The target is a protein with a glyoxalase/fosfomycin resistance/dioxygenase domain. Its site is a patch of strands and neighbouring loops, rich in methionine and aromatic side chains, with several polar groups among them.

Target sequence: MKNAVNWFEIPATNYERAKKFYGTMLGIAITDMHMPNVKYGMFPYDNDNNGVGGGIVEMEGAKPSANGITLYLNAGNDLNDPLGRVESAGGKILMPKTDIGENGYMAQLMDTEGNRIALHSWN

The starting design, a helical minibinder of 85 residues: SSFLNTPAELEQLRRRIPLVRKMAEIQKVPEAELQRMIEALRTQPAAFHLMGYFLPAYEKEGAGDPEYAREIARQGIEVLRKLLQ

Predicted structure:
Amino acid sequence: MKNAVNWFEIPATNYERAKKFYGTMLGIAITDMHMPNVKYGMFPYDNDNNGVGGGIVEMEGAKPSANGITLYLNAGNDLNDPLGRVESAGGKILMPKTDIGENGYMAQLMDTEGNRIALHSWN
Amino acid sequence: SSFLNTPAELEQLRRRIPLVRKMAEIQKVPEAELQRMIEALRTQPAAFHLMGYFLPAYEKEGAGDPEYAREIARQGIEVLRKLLQ
Repeated sequence: MKNAVNWFEIPATNYERAKKFYGTMLGIAITDMHMPNVKYGMFPYDNDNNGVGGGIVEMEGAKPSANGITLYLNAGNDLNDPLGRVESAGGKILMPKTDIGENGYMAQLMDTEGNRIALHSWN
Repeated sequence: SSFLNTPAELEQLRRRIPLVRKMAEIQKVPEAELQRMIEALRTQPAAFHLMGYFLPAYEKEGAGDPEYAREIARQGIEVLRKLLQ
């Protein structure tokens, strides 16, 4: 087992709002994947080098929560870059950039959908 | 890829291959491209997982409605083409 996660999905009650939030916050292009009864957007990932990807999903039964699993998104070189866009993109900062010692840095936020999300970077 | 390891996952692969073949037939996908799509089911987690969303619609909602089945196939092939870029 190379990765503990094969694929992740972030639930949304408003797909377009969530797509805009994550695209703006992370500075990435979220790709629409139109499917029956599902609004879906795919994060870019490096499949060729065992990268883990995922999506934003709006469908029946996909319910945002602040009390579930904490997903640690790859924030690139310095998580302050995406974190600094959280509030202007419509989210809320819950924990600012925090030094976690030999494991780098983390922060926590609430997205536009009500999910509690973490960011991680090594700088 | 080794991400499909359990009997249940291999059974789900066996359901998704015929689905992709049927969608490709409807959309007249060239054989070489179809083989790359089928290989992606084994090697790309996105292809495997996203095709799962098409199984209920194709098997249950598309039965007896050729125009709906064609639209489902168009959407499924579009997803696979995006993943193969």

The target's strands supply E9, Y40 and M42, while its loops supply W7, the stretch from D32 to P36, Y45 and N47. The binder meets them mainly with helices 3 and 4. Each trial makes a few swaps in the template, meaning the best design so far. All structures, and all verdicts on whether binding rises, falls or holds, come from computation rather than measurement. Residues belong to the binder unless marked as the target's.

Problem: Loop residue Q44 grazes target Y45 and N47, and Y68 in helix 4 grazes target P36. What do Q44->N and Y68->R do?

Solution: Predicted binding is about the same, so the template stays. N44 hydrogen-bonds to target Y45, while R68 only brushes target P36 and N37. A new hydrogen bond need not bring a net gain.

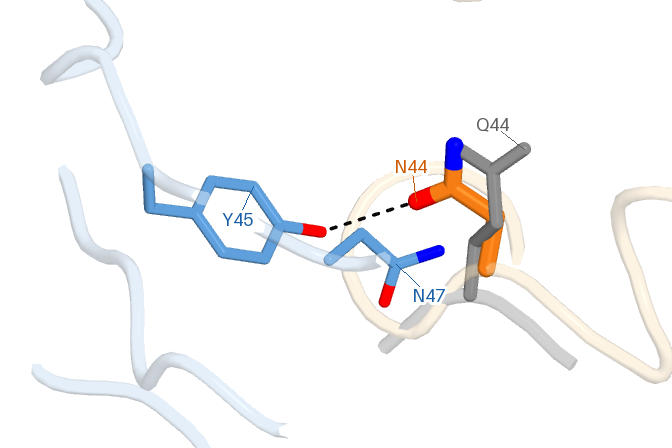
Q44->N beside target Y45 and N47, with the old side chain gray, the new one orange and target residues blue. These views use one predicted model apiece and draw its polar contacts as dashes; the text goes by what most predictions agree on, which may be fewer bonds.

Problem: In helix 3, A46 rests on target W7 and Y45, and H49 on the same tryptophan. I72 in helix 4 meets target P36. How do A46->K, H49->R and I72->W fare?

Solution: Computed binding drops sharply, and the binder cannot be placed reliably. A long, charged lysine may not fit where alanine sits, though any of the three swaps could be responsible.

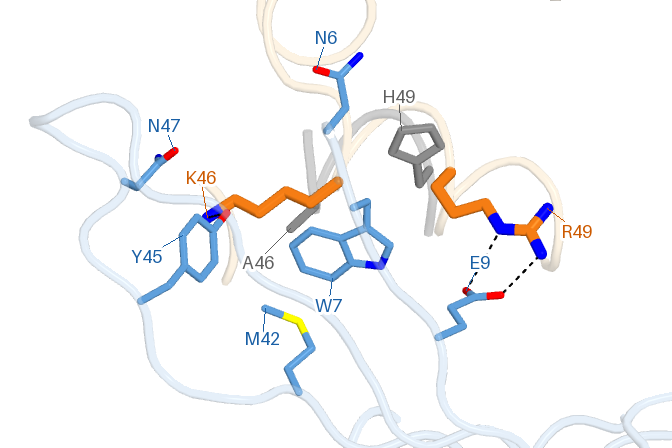
A46->K and H49->R among target N6, W7, E9, M42, Y45 and N47.

Problem: Further along helix 3, Y53 hydrogen-bonds to target E9 and lies against target M35, V38, Y40 and M59. F54 covers target M35 and P36. What follows from Y53->V and F54->I?

Solution: Predicted binding is far weaker, with no dependable model of the complex. Smaller, branched side chains probably cannot cover what the rings do, and they also suit a helix less well.

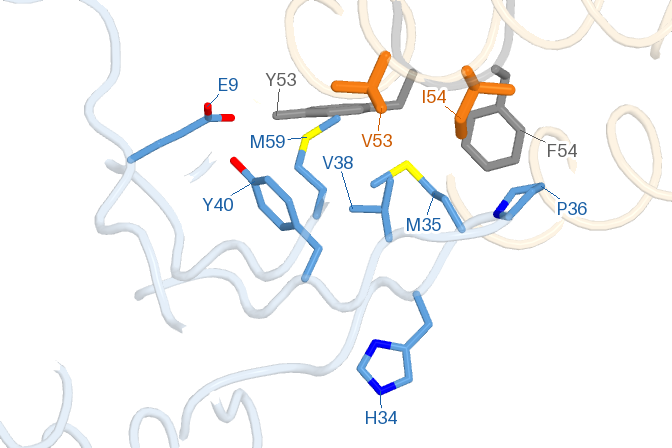
Y53->V and F54->I near target E9, M35, P36, V38, Y40 and M59.

Problem: P45, at the start of helix 3, only skims target N6, W7, Y45 and N47. E61, later in that helix, has no lasting target contact. What about P45->N with E61->F?

Solution: Predicted binding is improved, and both swaps enter the template. N45 settles against target W7 and Y45, with backbone hydrogen bonds to target Y45 and N47. Proline has no backbone NH to donate, so replacing it plausibly helps. F61 still makes no steady contact, but its contribution is not tested separately.

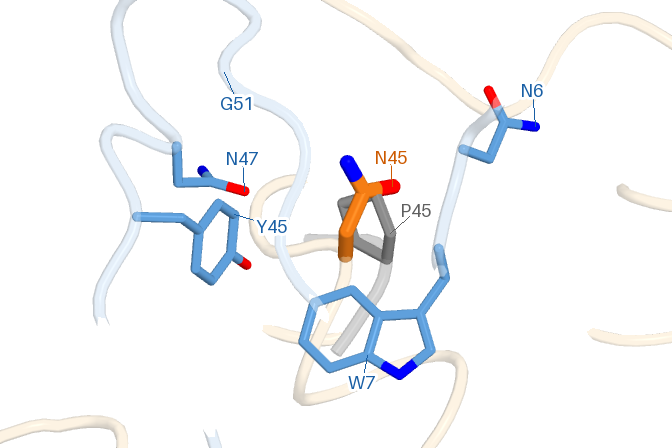
P45->N beside target N6, W7, Y45, N47 and G51.

Problem: Q44 now leans on target N47, and A46 adds a backbone hydrogen bond with target Y45 to its packing. K82 in helix 4 bonds to the backbone of target D32 and lies along target M33. What happens with Q44->L, A46->F and K82->A?

Solution: The trio is expected to hurt badly, and the binder's position becomes uncertain. Crowding at position 46 is again a suspect, as is losing the lysine's hydrogen bond.

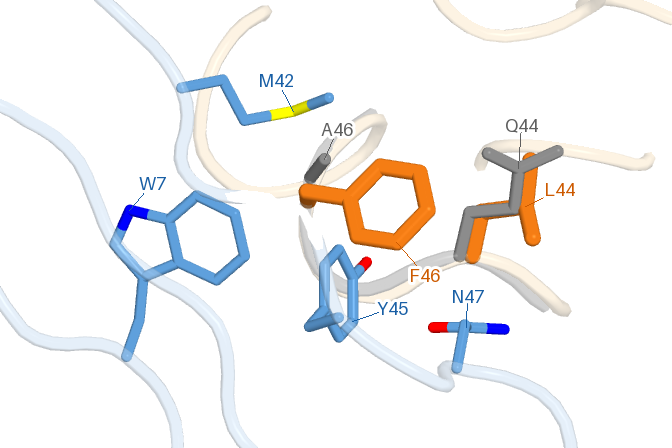
A46->F and Q44->L, overlaid on the template's pose, with target W7, M42, Y45 and N47.

Problem: N45 and A46 both sit against target W7 and Y45, while L50 in helix 3 nestles among target M33, M35 and Y40. Where do N45->F, A46->G and L50->D lead?

Solution: Computed binding goes far down, leaving no trustworthy contacts to inspect. Burying a charge among methionines is likely costly, and glycine may loosen the helix, but the effects cannot be separated.

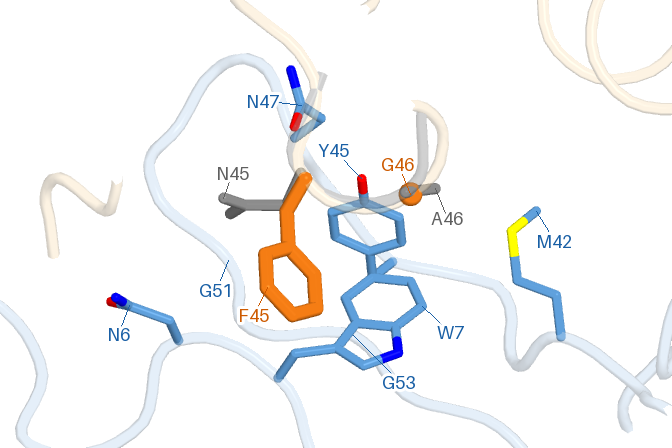
N45->F and A46->G, overlaid on the template's pose, near target N6, W7, Y45 and N47.

Problem: Q44 touches target N47, and L50 touches target M33, M35 and Y40. What is the effect of Q44->N and L50->I?

Solution: Predicted binding is reduced. N44 hydrogen-bonds to target Y45 and N45 gains a bond to the backbone of target N6, but I50 loses target M33. Since Q44->N was part of a neutral pair earlier, isoleucine's different branching is the likelier cause.

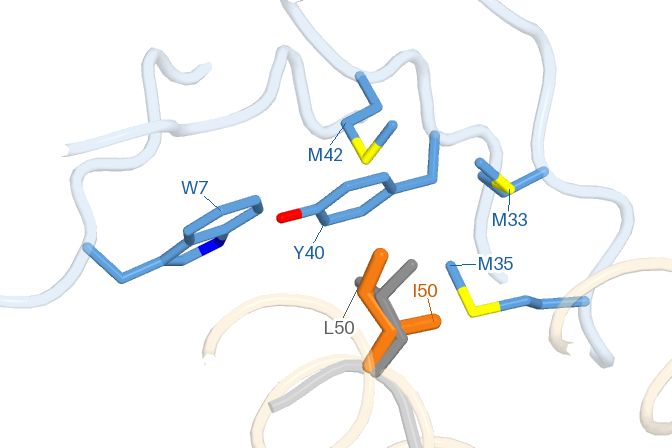
L50->I among target W7, M33, M35, Y40 and M42.

Problem: F54 covers target M35 and P36, and K82 engages target D32 and M33. How does the design respond to F54->L and K82->F?

Solution: Predicted binding is much weaker, and no clear arrangement of the complex emerges. Leucine offers less surface than the ring, and a phenylalanine side chain cannot replace lysine's hydrogen bond. Either loss could matter.

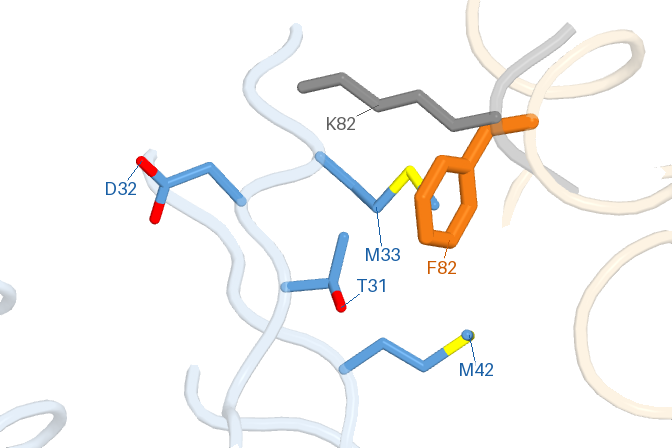
K82->F beside target T31, D32, M33 and M42.

Problem: L50 sits among target M33, M35 and Y40, while Q75 in helix 4 lightly brushes target H34, M35 and P36. What comes of L50->F and Q75->H?

Solution: Computed binding goes down. F50 adds target W7 and M42 to its partners, H75 rests on target P36, and H49 gains a hydrogen bond to target E9. However, N45 loses its packing against target W7. The added contacts do not explain the decline, although the larger ring may be nudging the helix out of place.

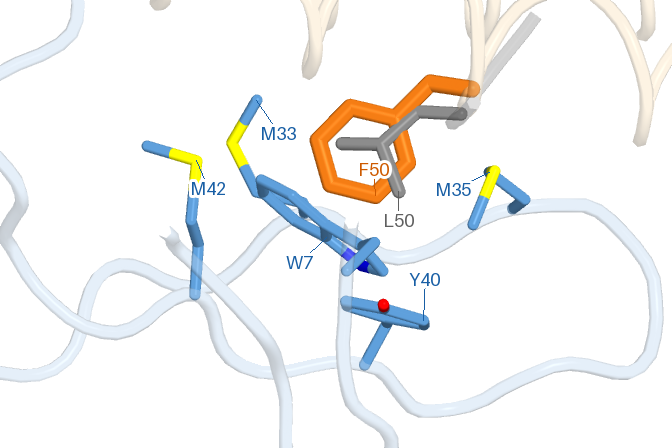
L50->F among target W7, M33, M35, Y40 and M42.

Problem: F54 lies over target M35 and P36, and V79 in helix 4 touches target M33. What do F54->M and V79->A bring?

Solution: They bring a large loss in predicted binding, with the pose unresolved. Both residues stay hydrophobic, so shape and size probably matter along this target loop.

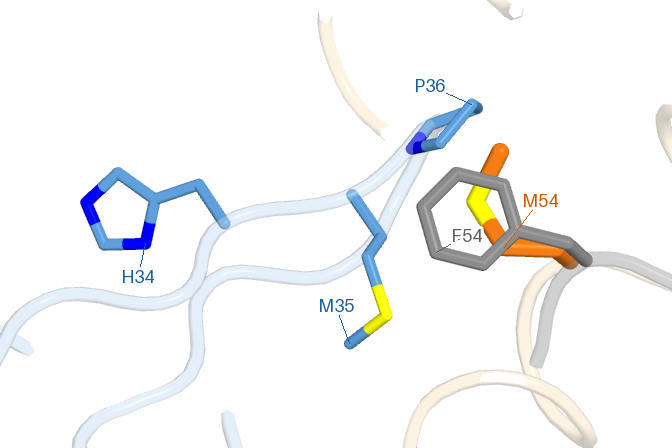
F54->M beside target H34, M35 and P36.

Problem: Y53 bonds to target E9 from its hydrophobic patch, and L83 in helix 4 contacts target M33 and M42. How do Y53->F and L83->M turn out?

Solution: Computed binding falls steeply, and the modelled complex is unreliable. Phenylalanine lacks the hydroxyl that reaches the glutamate, and flexible methionine may fill leucine's space less well.

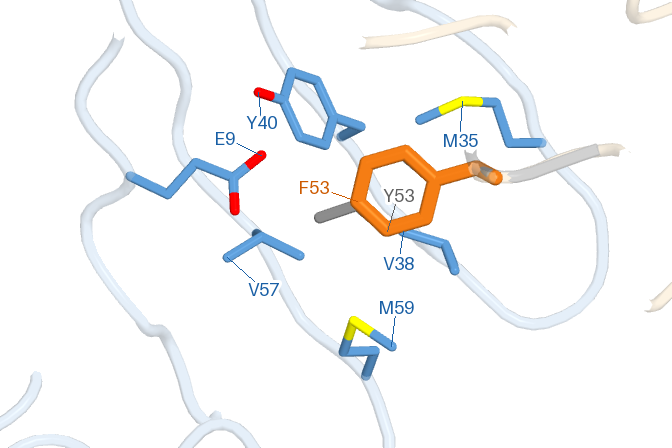
Y53->F among target E9, M35, V38, Y40, V57 and M59.

Problem: Q44 rests on target N47, while Y53 and K82 hydrogen-bond to target E9 and D32, respectively. What if Y53->F comes with Q44->M and K82->A?

Solution: Predicted binding is weaker. All three positions keep their packing partners, and N45 gains a bond to the backbone of target N6. The hydrogen bonds to target E9 and D32 are gone, suggesting that at least one of them is valuable.

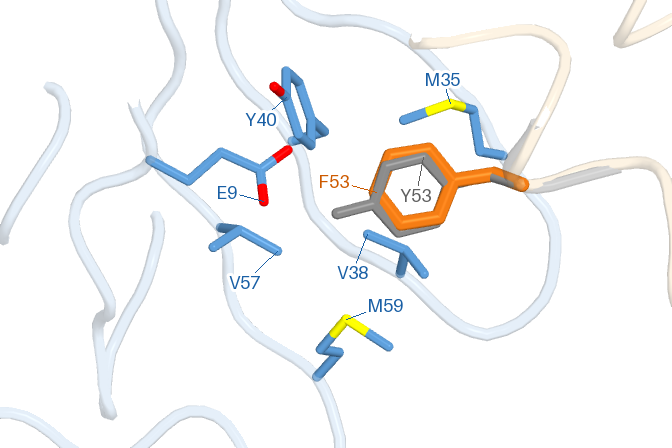
Y53->F with target E9, M35, V38, Y40, V57 and M59 around it.

Problem: H49 leans on target W7, and Y53 spans target E9, M35, V38, Y40 and M59. What results from H49->D and Y53->W?

Solution: This pair is expected to hurt greatly, and it yields no credible pose. Aspartate may be a poor neighbour for the target's tryptophan and nearby glutamate, while W53 may be too bulky.

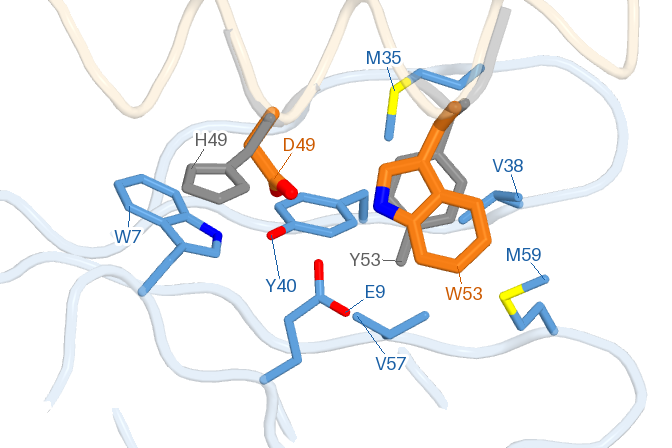
Y53->W and H49->D, overlaid on the template's pose, near target W7, E9, M35, V38, Y40 and M59.

Problem: N45 lies against target W7 and Y45, with backbone bonds to target Y45 and N47. H49 also touches target W7. What do N45->R and H49->F change?

Solution: Predicted binding is stronger, and both swaps join the template. R45 keeps those contacts, reaches target V52, and hydrogen-bonds to target N6 and N50 and to the backbones of target N6 and G51. F49 rests on target N6 and W7, and L50 now meets that tryptophan too. Arginine's reach and many donors seem suited to these polar loops, as does phenylalanine to an aromatic neighbour, but neither earns the credit alone.

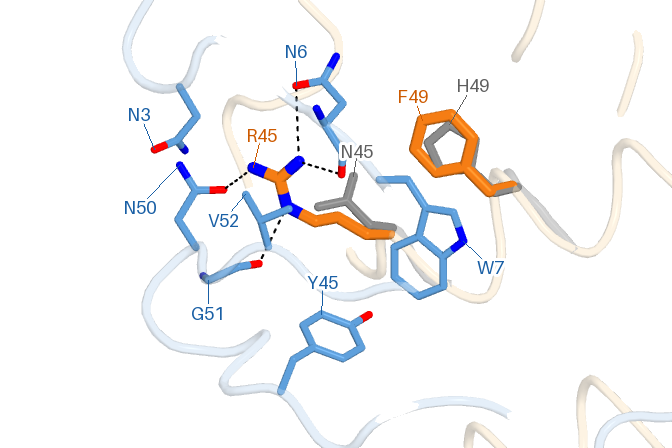
N45->R and H49->F among target N3, N6, W7, Y45, N50, G51 and V52.

Problem: In this template, Q44 contacts target N47 and Q75 contacts target P36. How do Q44->N and Q75->M compare?

Solution: Predicted binding is essentially unchanged, and neither swap is kept. N44 adds a hydrogen bond to target Y45, and M75 adds contact with target M35. These extra contacts apparently count for little here.

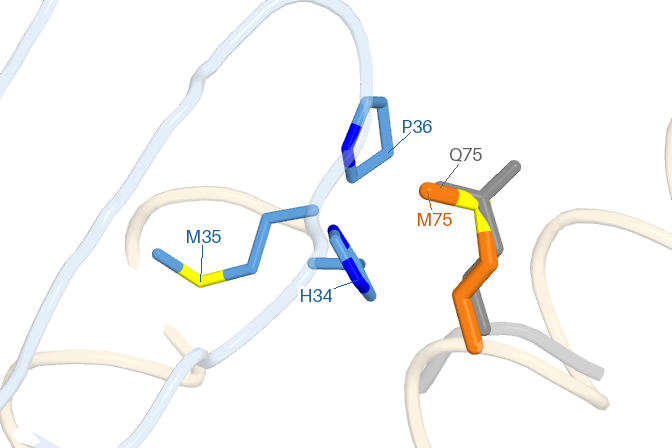
Q75->M beside target H34, M35 and P36.

Problem: Loop residue S2 has no regular target partner, F54 covers target M35 and P36, and L83 meets target M33 and M42. What happens with S2->Y, F54->Y and L83->H?

Solution: Computed binding goes down a long way. Y2 just grazes target N50 and Y54 keeps the ring's contacts, but H83 hardly reaches either methionine. K82 also loses its bond to target D32, and L50 its contact with target W7. A more polar residue at 83 may loosen this end of helix 4, though the hydroxyl at 54 could also carry a cost.

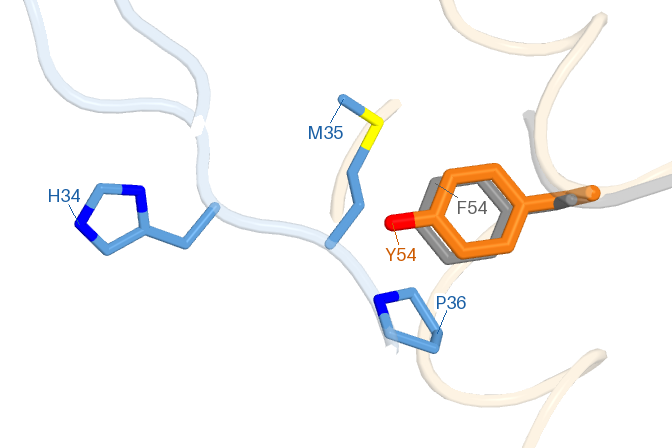
F54->Y beside target H34, M35 and P36.

Problem: Neither N5 in a loop nor G52 in helix 3 holds steady contact with the target, while Q75 rests on target P36. What do N5->S, G52->R and Q75->M do?

Solution: Computed binding goes up, and all three swaps are carried forward. R52 forms a salt bridge with target E9, while Y53 stops packing against that glutamate but keeps its hydrogen bond. M75 covers target M35 and P36, and S5 finds no steady partner. Because Q75->M belonged to a neutral pair before, the likeliest explanation is R52, which pairs charges and may also steady the helix. No variant isolates it.

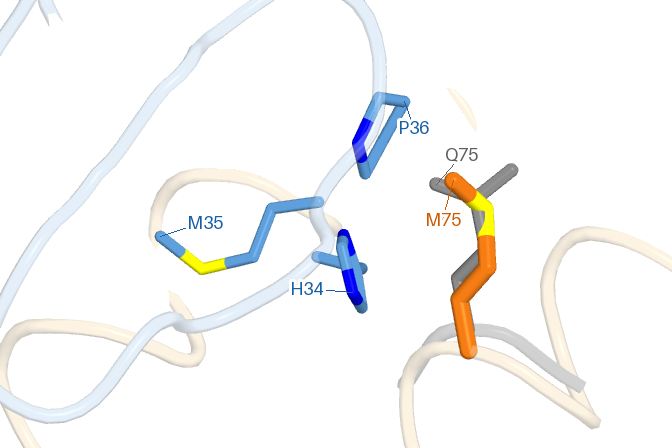
Q75->M with target H34, M35 and P36 alongside.

That design is the best overall, with predicted binding far stronger than at the start. It carries N5->S, P45->R (by way of asparagine), H49->F, G52->R, E61->F and Q75->M.

Final sequence: SSFLSTPAELEQLRRRIPLVRKMAEIQKVPEAELQRMIEALRTQRAAFFLMRYFLPAYEKFGAGDPEYAREIARMGIEVLRKLLQ

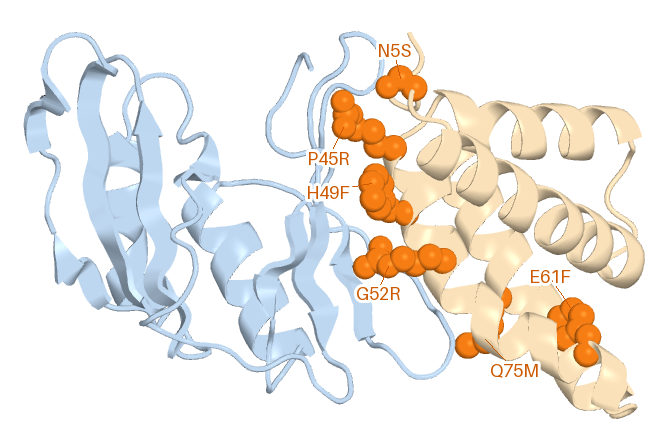
The final complex, with the target pale blue, the binder pale orange and side chains that differ from the start as orange spheres.

For this target, the predictions favor a closely fitted hydrophobic centre with polar anchors around it. On helix 3, that means small A46 and aromatic F49 against target W7, L50 among target M33, M35 and Y40, and F54 over target M35 and P36. Helix 4 completes the cover with I72, M75, V79 and L83. The favored anchors are R45 in the target's asparagine-rich loops, R52 and the Y53 hydroxyl at target E9, and K82 at the backbone of target D32.

The predictions disfavor combinations that put bulk at 46, acids at 49 or 50, or a differently shaped side chain at 50. Every trial that replaces Y53, F54, K82 or L83 also lowers predicted binding, though the swaps always come in groups, so individual blame is uncertain. The computed gains come from designs that leave those residues intact and reach for the target's nearby polar groups.